# Side-chain swaps in a minibinder against a Staphylococcus M24 family metallopeptidase

The starting design was a 72-residue minibinder modelled against an M24 family metallopeptidase from Staphylococcus.

Target sequence: MIVKTDEELQALKEIGYICAKVRDTMKEATKPGVTTRELDHIAKDLFEEHGAISAPIHDENFPGQTCISVNEEVAHGIPGKRVIREGDLVNIDVSALKNGYYADTGISFVVGKSDQPLKQKVCDVANNINKVGCILCGGVGGGGRMGYI

Starting binder: MDMYIAMEKDGSVRVVFVDDDIYVEITRDKNGNVTIYAVLKDGKESTRELPKGEASPRDIRLSVIKMLLELL

Folding the sequences together gives this model.
């Protein structure tokens, strides 16, 4: 998408702020003993508060507000009964829309301490991929309007 | 960690993340197919291909996480 007006830029900033707030709130709540479903409920409440809609739900009928993955587990990031443990690598992807404008953001982090010191570097790579997502897409829109923070 | 980006004349893109411990290279070719190459300082390495349509930024991120954790 090419932003052509100040109104379009402001709409992208607004949905970007909402997604970043959801991402950061979920990260702060991620502690040993919490389930990925409980984390996803935080996103539900914040989306409702800010008038945003989960993009995975809206576009794909995904069974969750956000995509939450733990370690190398391959479950398409569906929030559920998975209980977070000390040392887990958690990846949270937040995508939402408001008034037809989309944002997508994410974060990877290690819960507490880990006996695998390179796990943090895995998180660093994953988080840096978020910074270059537009370049990796080649500037060709896949669908909707997208912003990054 | 250092990041390098190269955009080729044919429209392909190469992104490299590197430091003393990890090298990760992500290439999107002109057709939209993605190749992820990872190597650790101990020489363990892995390559994964994500076809067009399965290579969103999220798909790439999750694949990189899985590849690197498997090499650890």
């Amino acid at each position: 998408m090419i932003v052509k007006t100040d109104e379009e830029l402001q709409a992208l900033k607004e949905i970007g702020y909402i997604c970043a707030k959801v991402r950061d709130t979920m990260k702060e709540a991620t502690k040993p003993g919490v389930t990925t479903r409980e984390l996803d409920h935080i996103a539900k409440d914040l989306f409702e508060e800010h008038g945003a809609i989960s993009a995975p739900i809206h576009d794909e009928n995904f069974p969750g507000q956000t995509c939450i993955s733990v370690n190398e587990e391959v479950a398409h990031g569906i929030p559920g009964k998975r209980v977070i443990r000390e040392g887990d690598l958690v990846n949270i992807d937040v995508s939402a829309l408001k008034n037809g404008y989309y944002a997508d953001t994410g974060i990877s982090f290690v819960v507490g301490k880990s006996d695998q010191p390179l796990k943090q570097k895995v998180c660093d790579v994953a988080n840096n991929i978020n910074k270059v997502g537009c370049i990796l897409c080649g500037g060709v829109g896949g669908g909707g309007r997208m912003g990054y923070i | 960690m250092d990041m390098y980006i190269a955009m080729e004349k044919d429209g392909s893109v190469r992104v490299v993340f590197v430091d003393d411990d990890i090298y990760v290279e992500i290439t999107r070719d002109k057709n939209g197919n993605v190749t992820i190459y990872a190597v650790l300082k101990d020489g363990k390495e892995s390559t994964r291909e994500l076809p067009k349509g399965e290579a969103s930024p999220r798909d790439i991120r999750l694949s990189v996480i899985k590849m690197l954790l498997e090499l650890l």

The binder's strands and single helix lay against a largely nonpolar helical stretch of the target, including Val125, Ile129 and Leu136. The binder's helix also reached the target's polar Asn91, Asp93 and Glu72. All structures and changes in binding described here were computed, and none was measured. Each trial was built on and compared with the current lead, the best design up to that point.

## 1. Arg61 to Gln and Leu69 to Lys

In the binder's helix, Arg61 formed a salt bridge with the target's Asp93 and a hydrogen bond with Asn130, while Leu69 rested against Asn71, Glu72, Leu89 and Lys119. After both swaps, predicted affinity was much lower. The complex could not be modelled reliably, so the new contacts were unknown. Losing the salt bridge or placing a positive charge near Lys119 may have contributed.

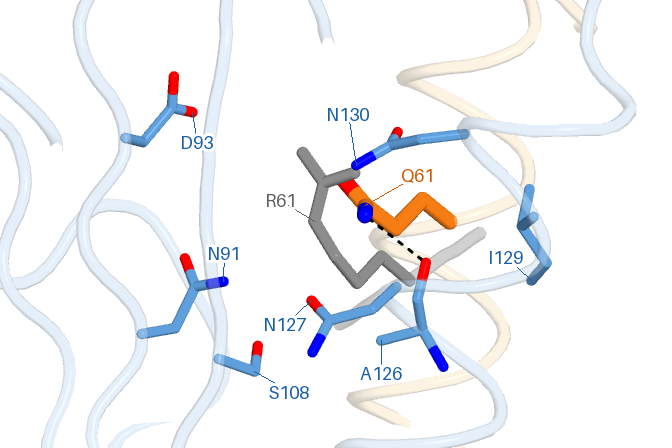
Arg61 to Gln near the target's Asn91, Asp93 and Asn130, with the old side chain gray, the new one orange and target residues blue. These views use one predicted model apiece and draw its polar contacts as dashes; the discussion ignores those that don't recur across predictions.

## 2. Ile22 to Tyr and Arg61 to Leu

The binder's Ile22, on the third strand, touched the target's Lys121, and Arg61 paired with Asp93. The two swaps left predicted affinity about the same. Tyr22 added contact with Val125, while Leu61 lay against Ala126 and Ile129 without polar bonds. Nonpolar contact may have offset the lost salt bridge.

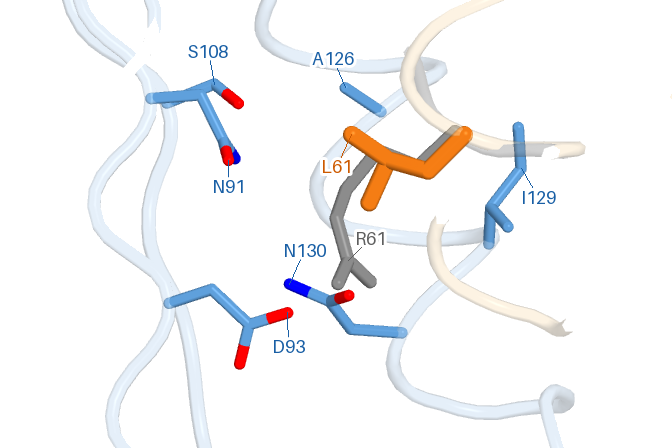
Arg61 to Leu among the target's Asp93, Ala126 and Ile129.

## 3. Met1 to Phe and Asp21 to Leu

The binder's Met1 lay on the target's Asp124 and Val125, and Asp21, in a loop, formed a salt bridge with Lys121. The modelled interaction got weaker. Phe1 additionally reached Asn128, but Leu21 could only rest against Leu118 and Lys121. The missing charge pair was a plausible cause, though neither swap was tested alone.

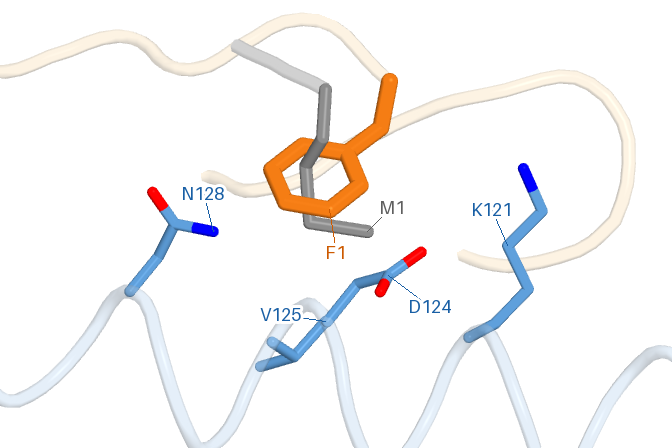
Met1 to Phe beside the target's Asp124, Val125 and Asn128.

## 4. Arg61 to Lys

The binder's Arg61, bonded to the target's Asp93 and Asn130, was swapped on its own. Predicted affinity was much higher, and this design became the current lead. Lys61 kept both bonds, added a hydrogen bond to Asn91 and touched Ile129 as well as Ala126. Its compact ammonium group probably fitted among the three polar partners better than arginine's broad, flat guanidinium.

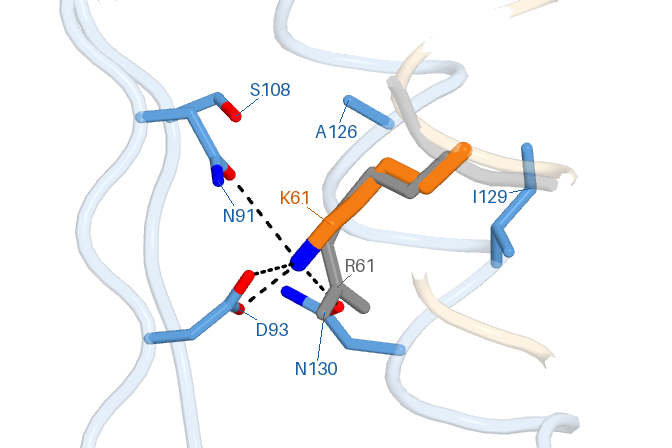
Arg61 to Lys among the target's Asn91, Asp93 and Asn130.

## 5. Phe17 to Tyr and Lys61 to Leu

The binder's Phe17, on the second strand, covered the target's Val125, Asn128 and Ile129, while Lys61 bonded to Asn91, Asp93 and Asn130. This variant was expected to be a weaker binder. Tyr17 lost contact with Ile129, and Leu61 retained only its packing on Ala126 and Ile129. Removing lysine's polar bonds probably mattered, although the tyrosine may have shared the blame.

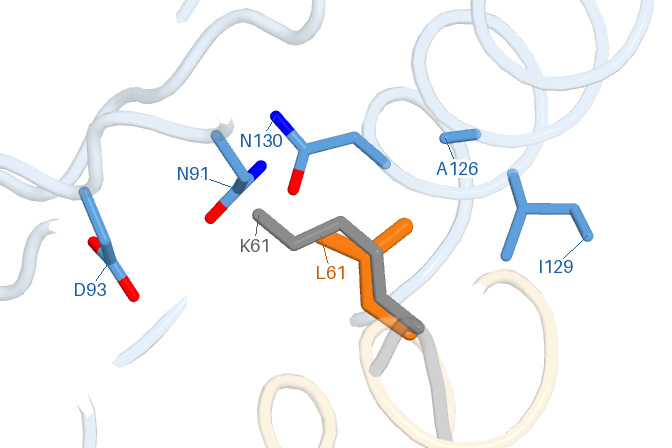
Lys61 to Leu near the target's Asp93, Ala126 and Ile129.

## 6. Arg28 to Tyr

On the binder's third strand, Arg28 hydrogen-bonded to the backbone of the target's Leu136 and touched Cys137. The modelled interface deteriorated sharply. Tyr28 met Val140 instead, and the binder lost other contacts with Gly133, Ile135 and Leu136. Arginine's long, flexible hydrogen-bond donor appeared to anchor this end of the target helix in a way the rigid ring could not.

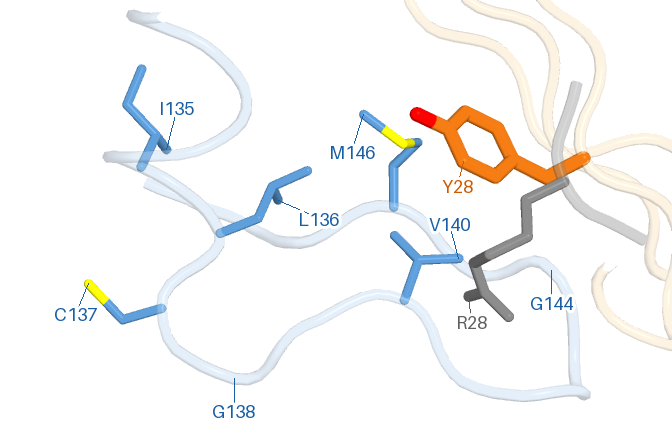
Arg28 to Tyr near the target's Leu136, Cys137 and Val140.

## 7. Val15 to Tyr and Lys61 to Tyr

The binder's Val15, on the second strand, sat against the target's Leu136, and Lys61 occupied the polar site around Asp93. With both swaps, the modelled interaction got much weaker. Tyr15 gained a hydrogen bond to the backbone of Ile135, while Tyr61 bonded to Asn91 but no longer to Asp93 or Asn130. Those losses, or crowding by either ring, could explain the decline.

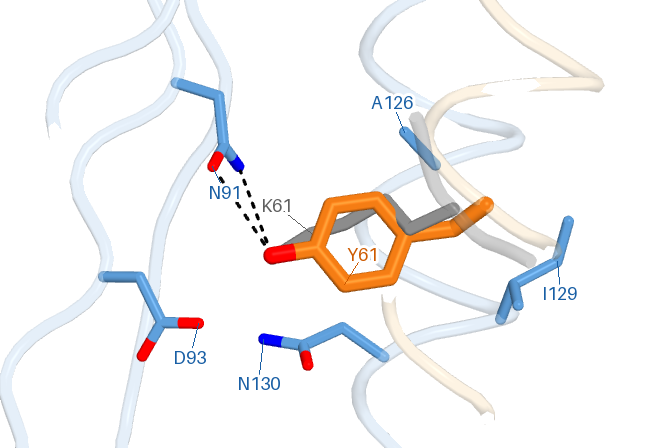
Lys61 to Tyr beside the target's Asn91, Asp93 and Asn130.

## 8. Phe17 to Tyr and Leu62 to Gln

The binder's Phe17 lay across the target's Val125, Asn128 and Ile129, whereas Leu62, in the helix, only grazed Ser69 and Asn91. Predicted affinity was lower. Both new residues kept the same neighbors, so the contacts did not explain the result. Tyr17 had now appeared in two unfavorable variants, but never alone.

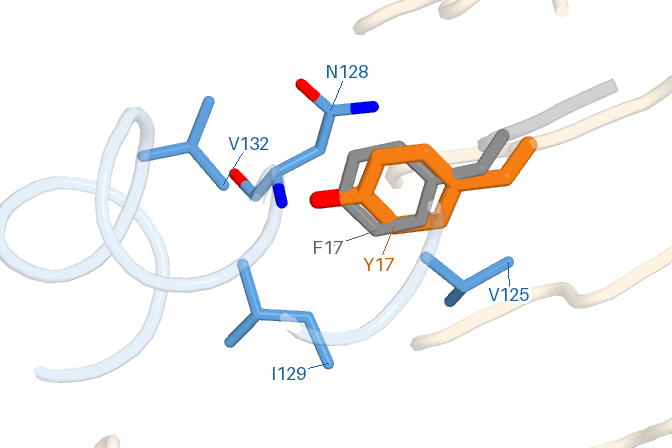
Phe17 to Tyr over the target's Val125, Asn128 and Ile129.

## 9. Glu70 to Arg and Leu72 to Arg

The binder's Glu70, late in the helix, had no consistent partner, and its terminal Leu72 touched the target's Leu118 and Lys119. The modelled interface improved, making this design the current lead. Arg70 rested against the target's Glu72, while binder Arg72 formed a salt bridge with that glutamate and a hydrogen bond with Gln116. Better charge matching probably outweighed the closeness of Arg72 to the target's positive Lys119.

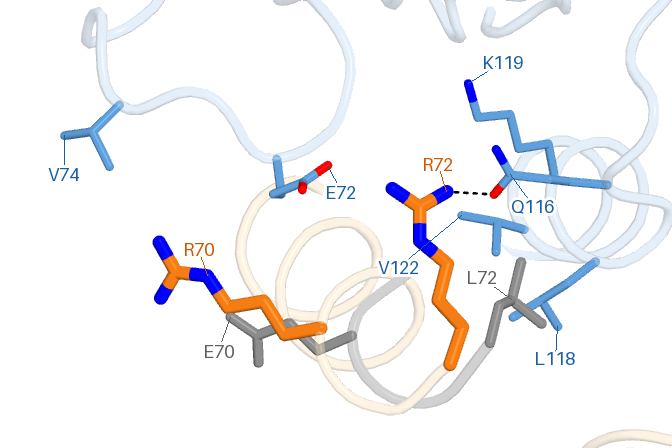
Glu70 to Arg and Leu72 to Arg near the target's Glu72, Gln116 and Lys119.

## 10. Tyr4 to Glu and Pro57 to Thr

The binder's Tyr4, on the first strand, made no lasting target contact, and Pro57, early in the helix, touched the target's Gly133 and Cys137. The variant was expected to be a stronger binder and replaced the current lead. Glu4 also lacked a steady partner, but Thr57 met Ile129 and hydrogen-bonded to the backbone of Gly133. That bond, which proline could not donate, was the likelier explanation, though the swaps were not separated.

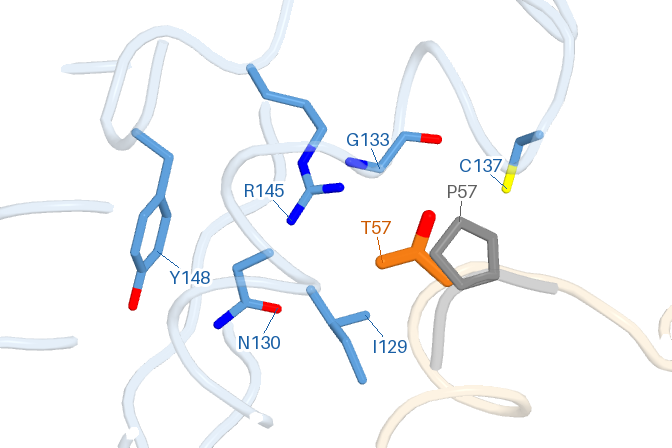
Pro57 to Thr beside the target's Ile129, Gly133 and Cys137.

## 11. Leu69 to Glu

In the current lead, the binder's Leu69 lay against the target's Asn71 and Glu72. Predicted affinity fell steeply with the swap. Glu69 formed a salt bridge with Lys119 but sat close to the target's Glu72, and binder Arg72 lost both its salt bridge and its hydrogen bond. Repulsion between the acids and disruption of those bonds probably cost more than the new pair gained.

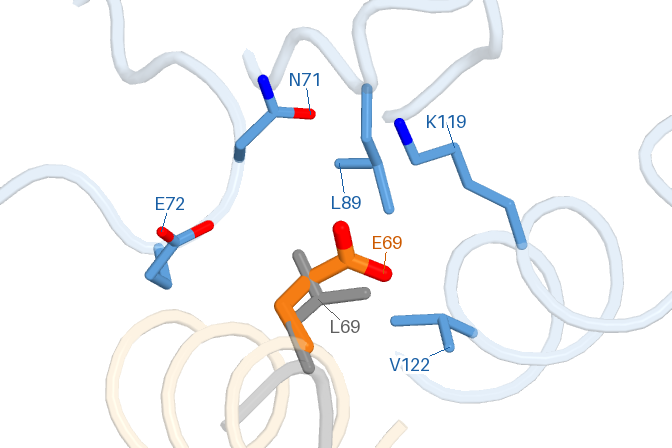
Leu69 to Glu near the target's Asn71, Glu72 and Lys119.

## 12. Phe17 to Met

The binder's Phe17 still covered the target's Val125, Asn128 and Ile129. The modelled interaction was essentially unchanged, and the current lead was kept. Met17 touched the same three residues, suggesting that nonpolar bulk sufficed without an aromatic ring.

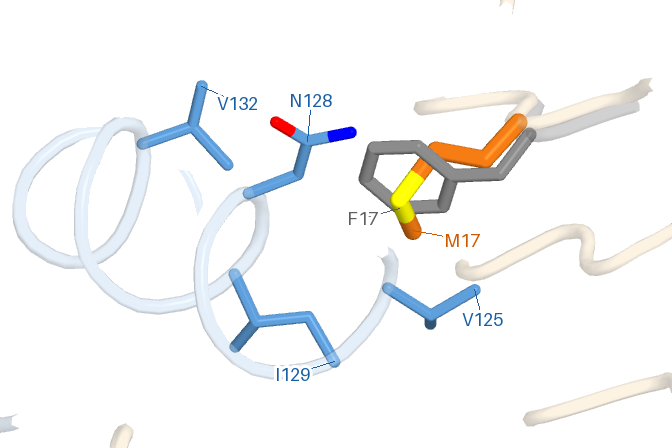
Phe17 to Met over the target's Val125, Asn128 and Ile129.

## 13. Val64 to Ile and Arg72 to Ile

In the binder's helix, Val64 touched the target's Ile129, while the terminal Arg72 bonded to the target's Glu72 and Gln116. The modelled interface deteriorated. Ile64 kept the same partner, and Ile72 lay against Gln116, Leu118 and Lys119 without polar bonds. Their loss was a likely cause, although the bulkier Ile64 may also have displaced binder Thr57 and Ile60, which both left Ile129.

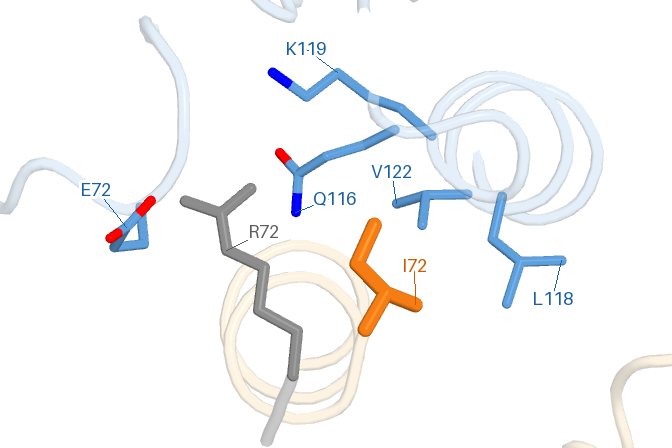
Arg72 to Ile near the target's Glu72, Gln116 and Leu118.

## 14. Val13 to Ile

On the binder's second strand, Val13 only brushed the target's Ile135. Predicted affinity stayed about level, and the swap was not retained. Ile13 made firmer contact with Ile135, but one extra carbon apparently added little.

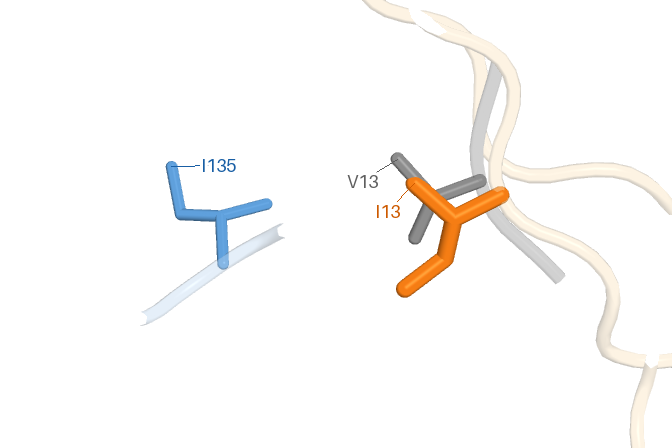
Val13 to Ile beside the target's Ile135.

## 15. Ile22 to Thr and Arg72 to Gln

The binder's Ile22 made marginal contact with the target's Leu118, Lys121 and Val125, and Arg72 bonded to the target's Glu72 and Gln116. The modelled interaction got weaker. Thr22 hydrogen-bonded to Lys121, and Gln72 kept the bond to Gln116 but lacked the salt bridge. Together with trial 13, this pointed to the value of a positive charge at binder position 72, though both trials included a second swap.

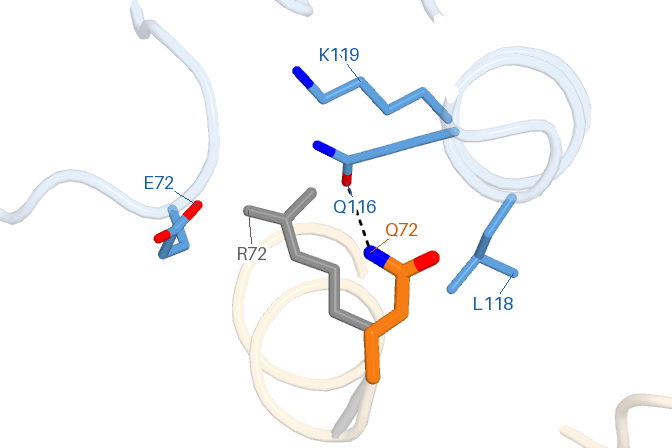
Arg72 to Gln near the target's Glu72, Gln116 and Lys119.

## 16. Arg70 to Met

The binder's Arg70 rested on the target's Glu72 without forming a salt bridge. The variant was expected to bind about as well as the current lead, which was retained. Met70 made the same contact, suggesting that a positive charge was dispensable here.

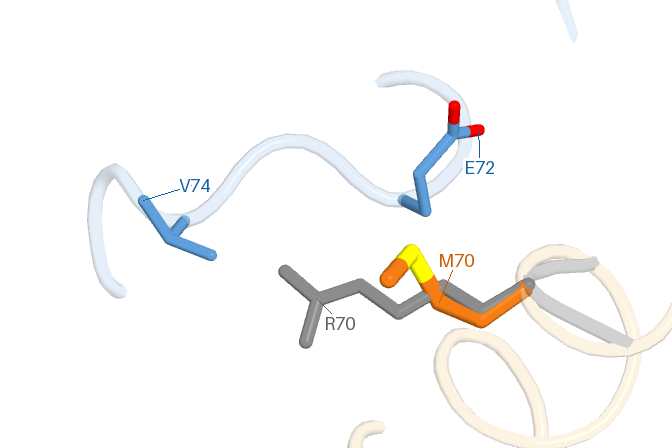
Arg70 to Met beside the target's Glu72 and Val74.

## The best design and what the target favors

The best design came from trial 10 and carried Tyr4 to Glu, Pro57 to Thr, Arg61 to Lys, Glu70 to Arg and Leu72 to Arg. Its predicted affinity was much higher than that of the starting design, and its interface was modelled with confidence.

Final binder: MDMEIAMEKDGSVRVVFVDDDIYVEITRDKNGNVTIYAVLKDGKESTRELPKGEASTRDIKLSVIKMLLRLR

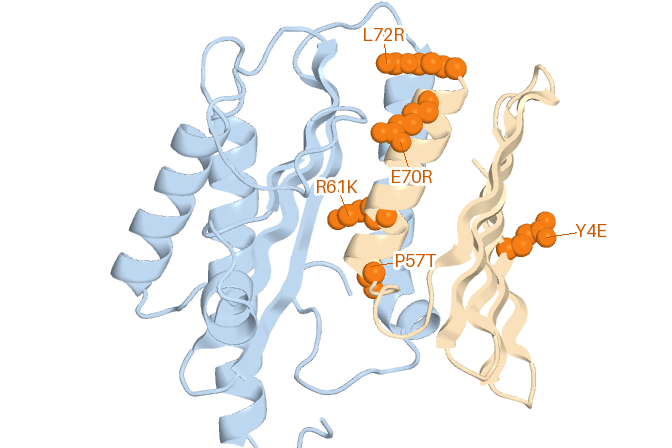
The final complex, with the target pale blue, the binder pale orange and side chains that differ from the start as orange spheres.

The predictions favored nonpolar cover of the target's Val122, Val125, Ile129 and Leu136, supplied by binder Val15, Phe17, Ile26, Ile60, Val64, Ile65 and Leu68. Methionine served equally well at position 17, and positions 13 and 70 tolerated the swaps tried.

Around that core, the predictions favored well-fitted polar anchors. The clearest were binder Lys61, facing the target's Asn91, Asp93 and Asn130, and binder Arg28, bonded to the Leu136 backbone. Paired swaps gave less direct support to binder Arg72 against the target's Glu72, Thr57 against the Gly133 backbone and Asp21 against Lys121. The changes to avoid were tyrosine at binder position 28, an acid at position 69 and, more tentatively, tyrosine at position 17 or an uncharged residue in place of Lys61 or Arg72.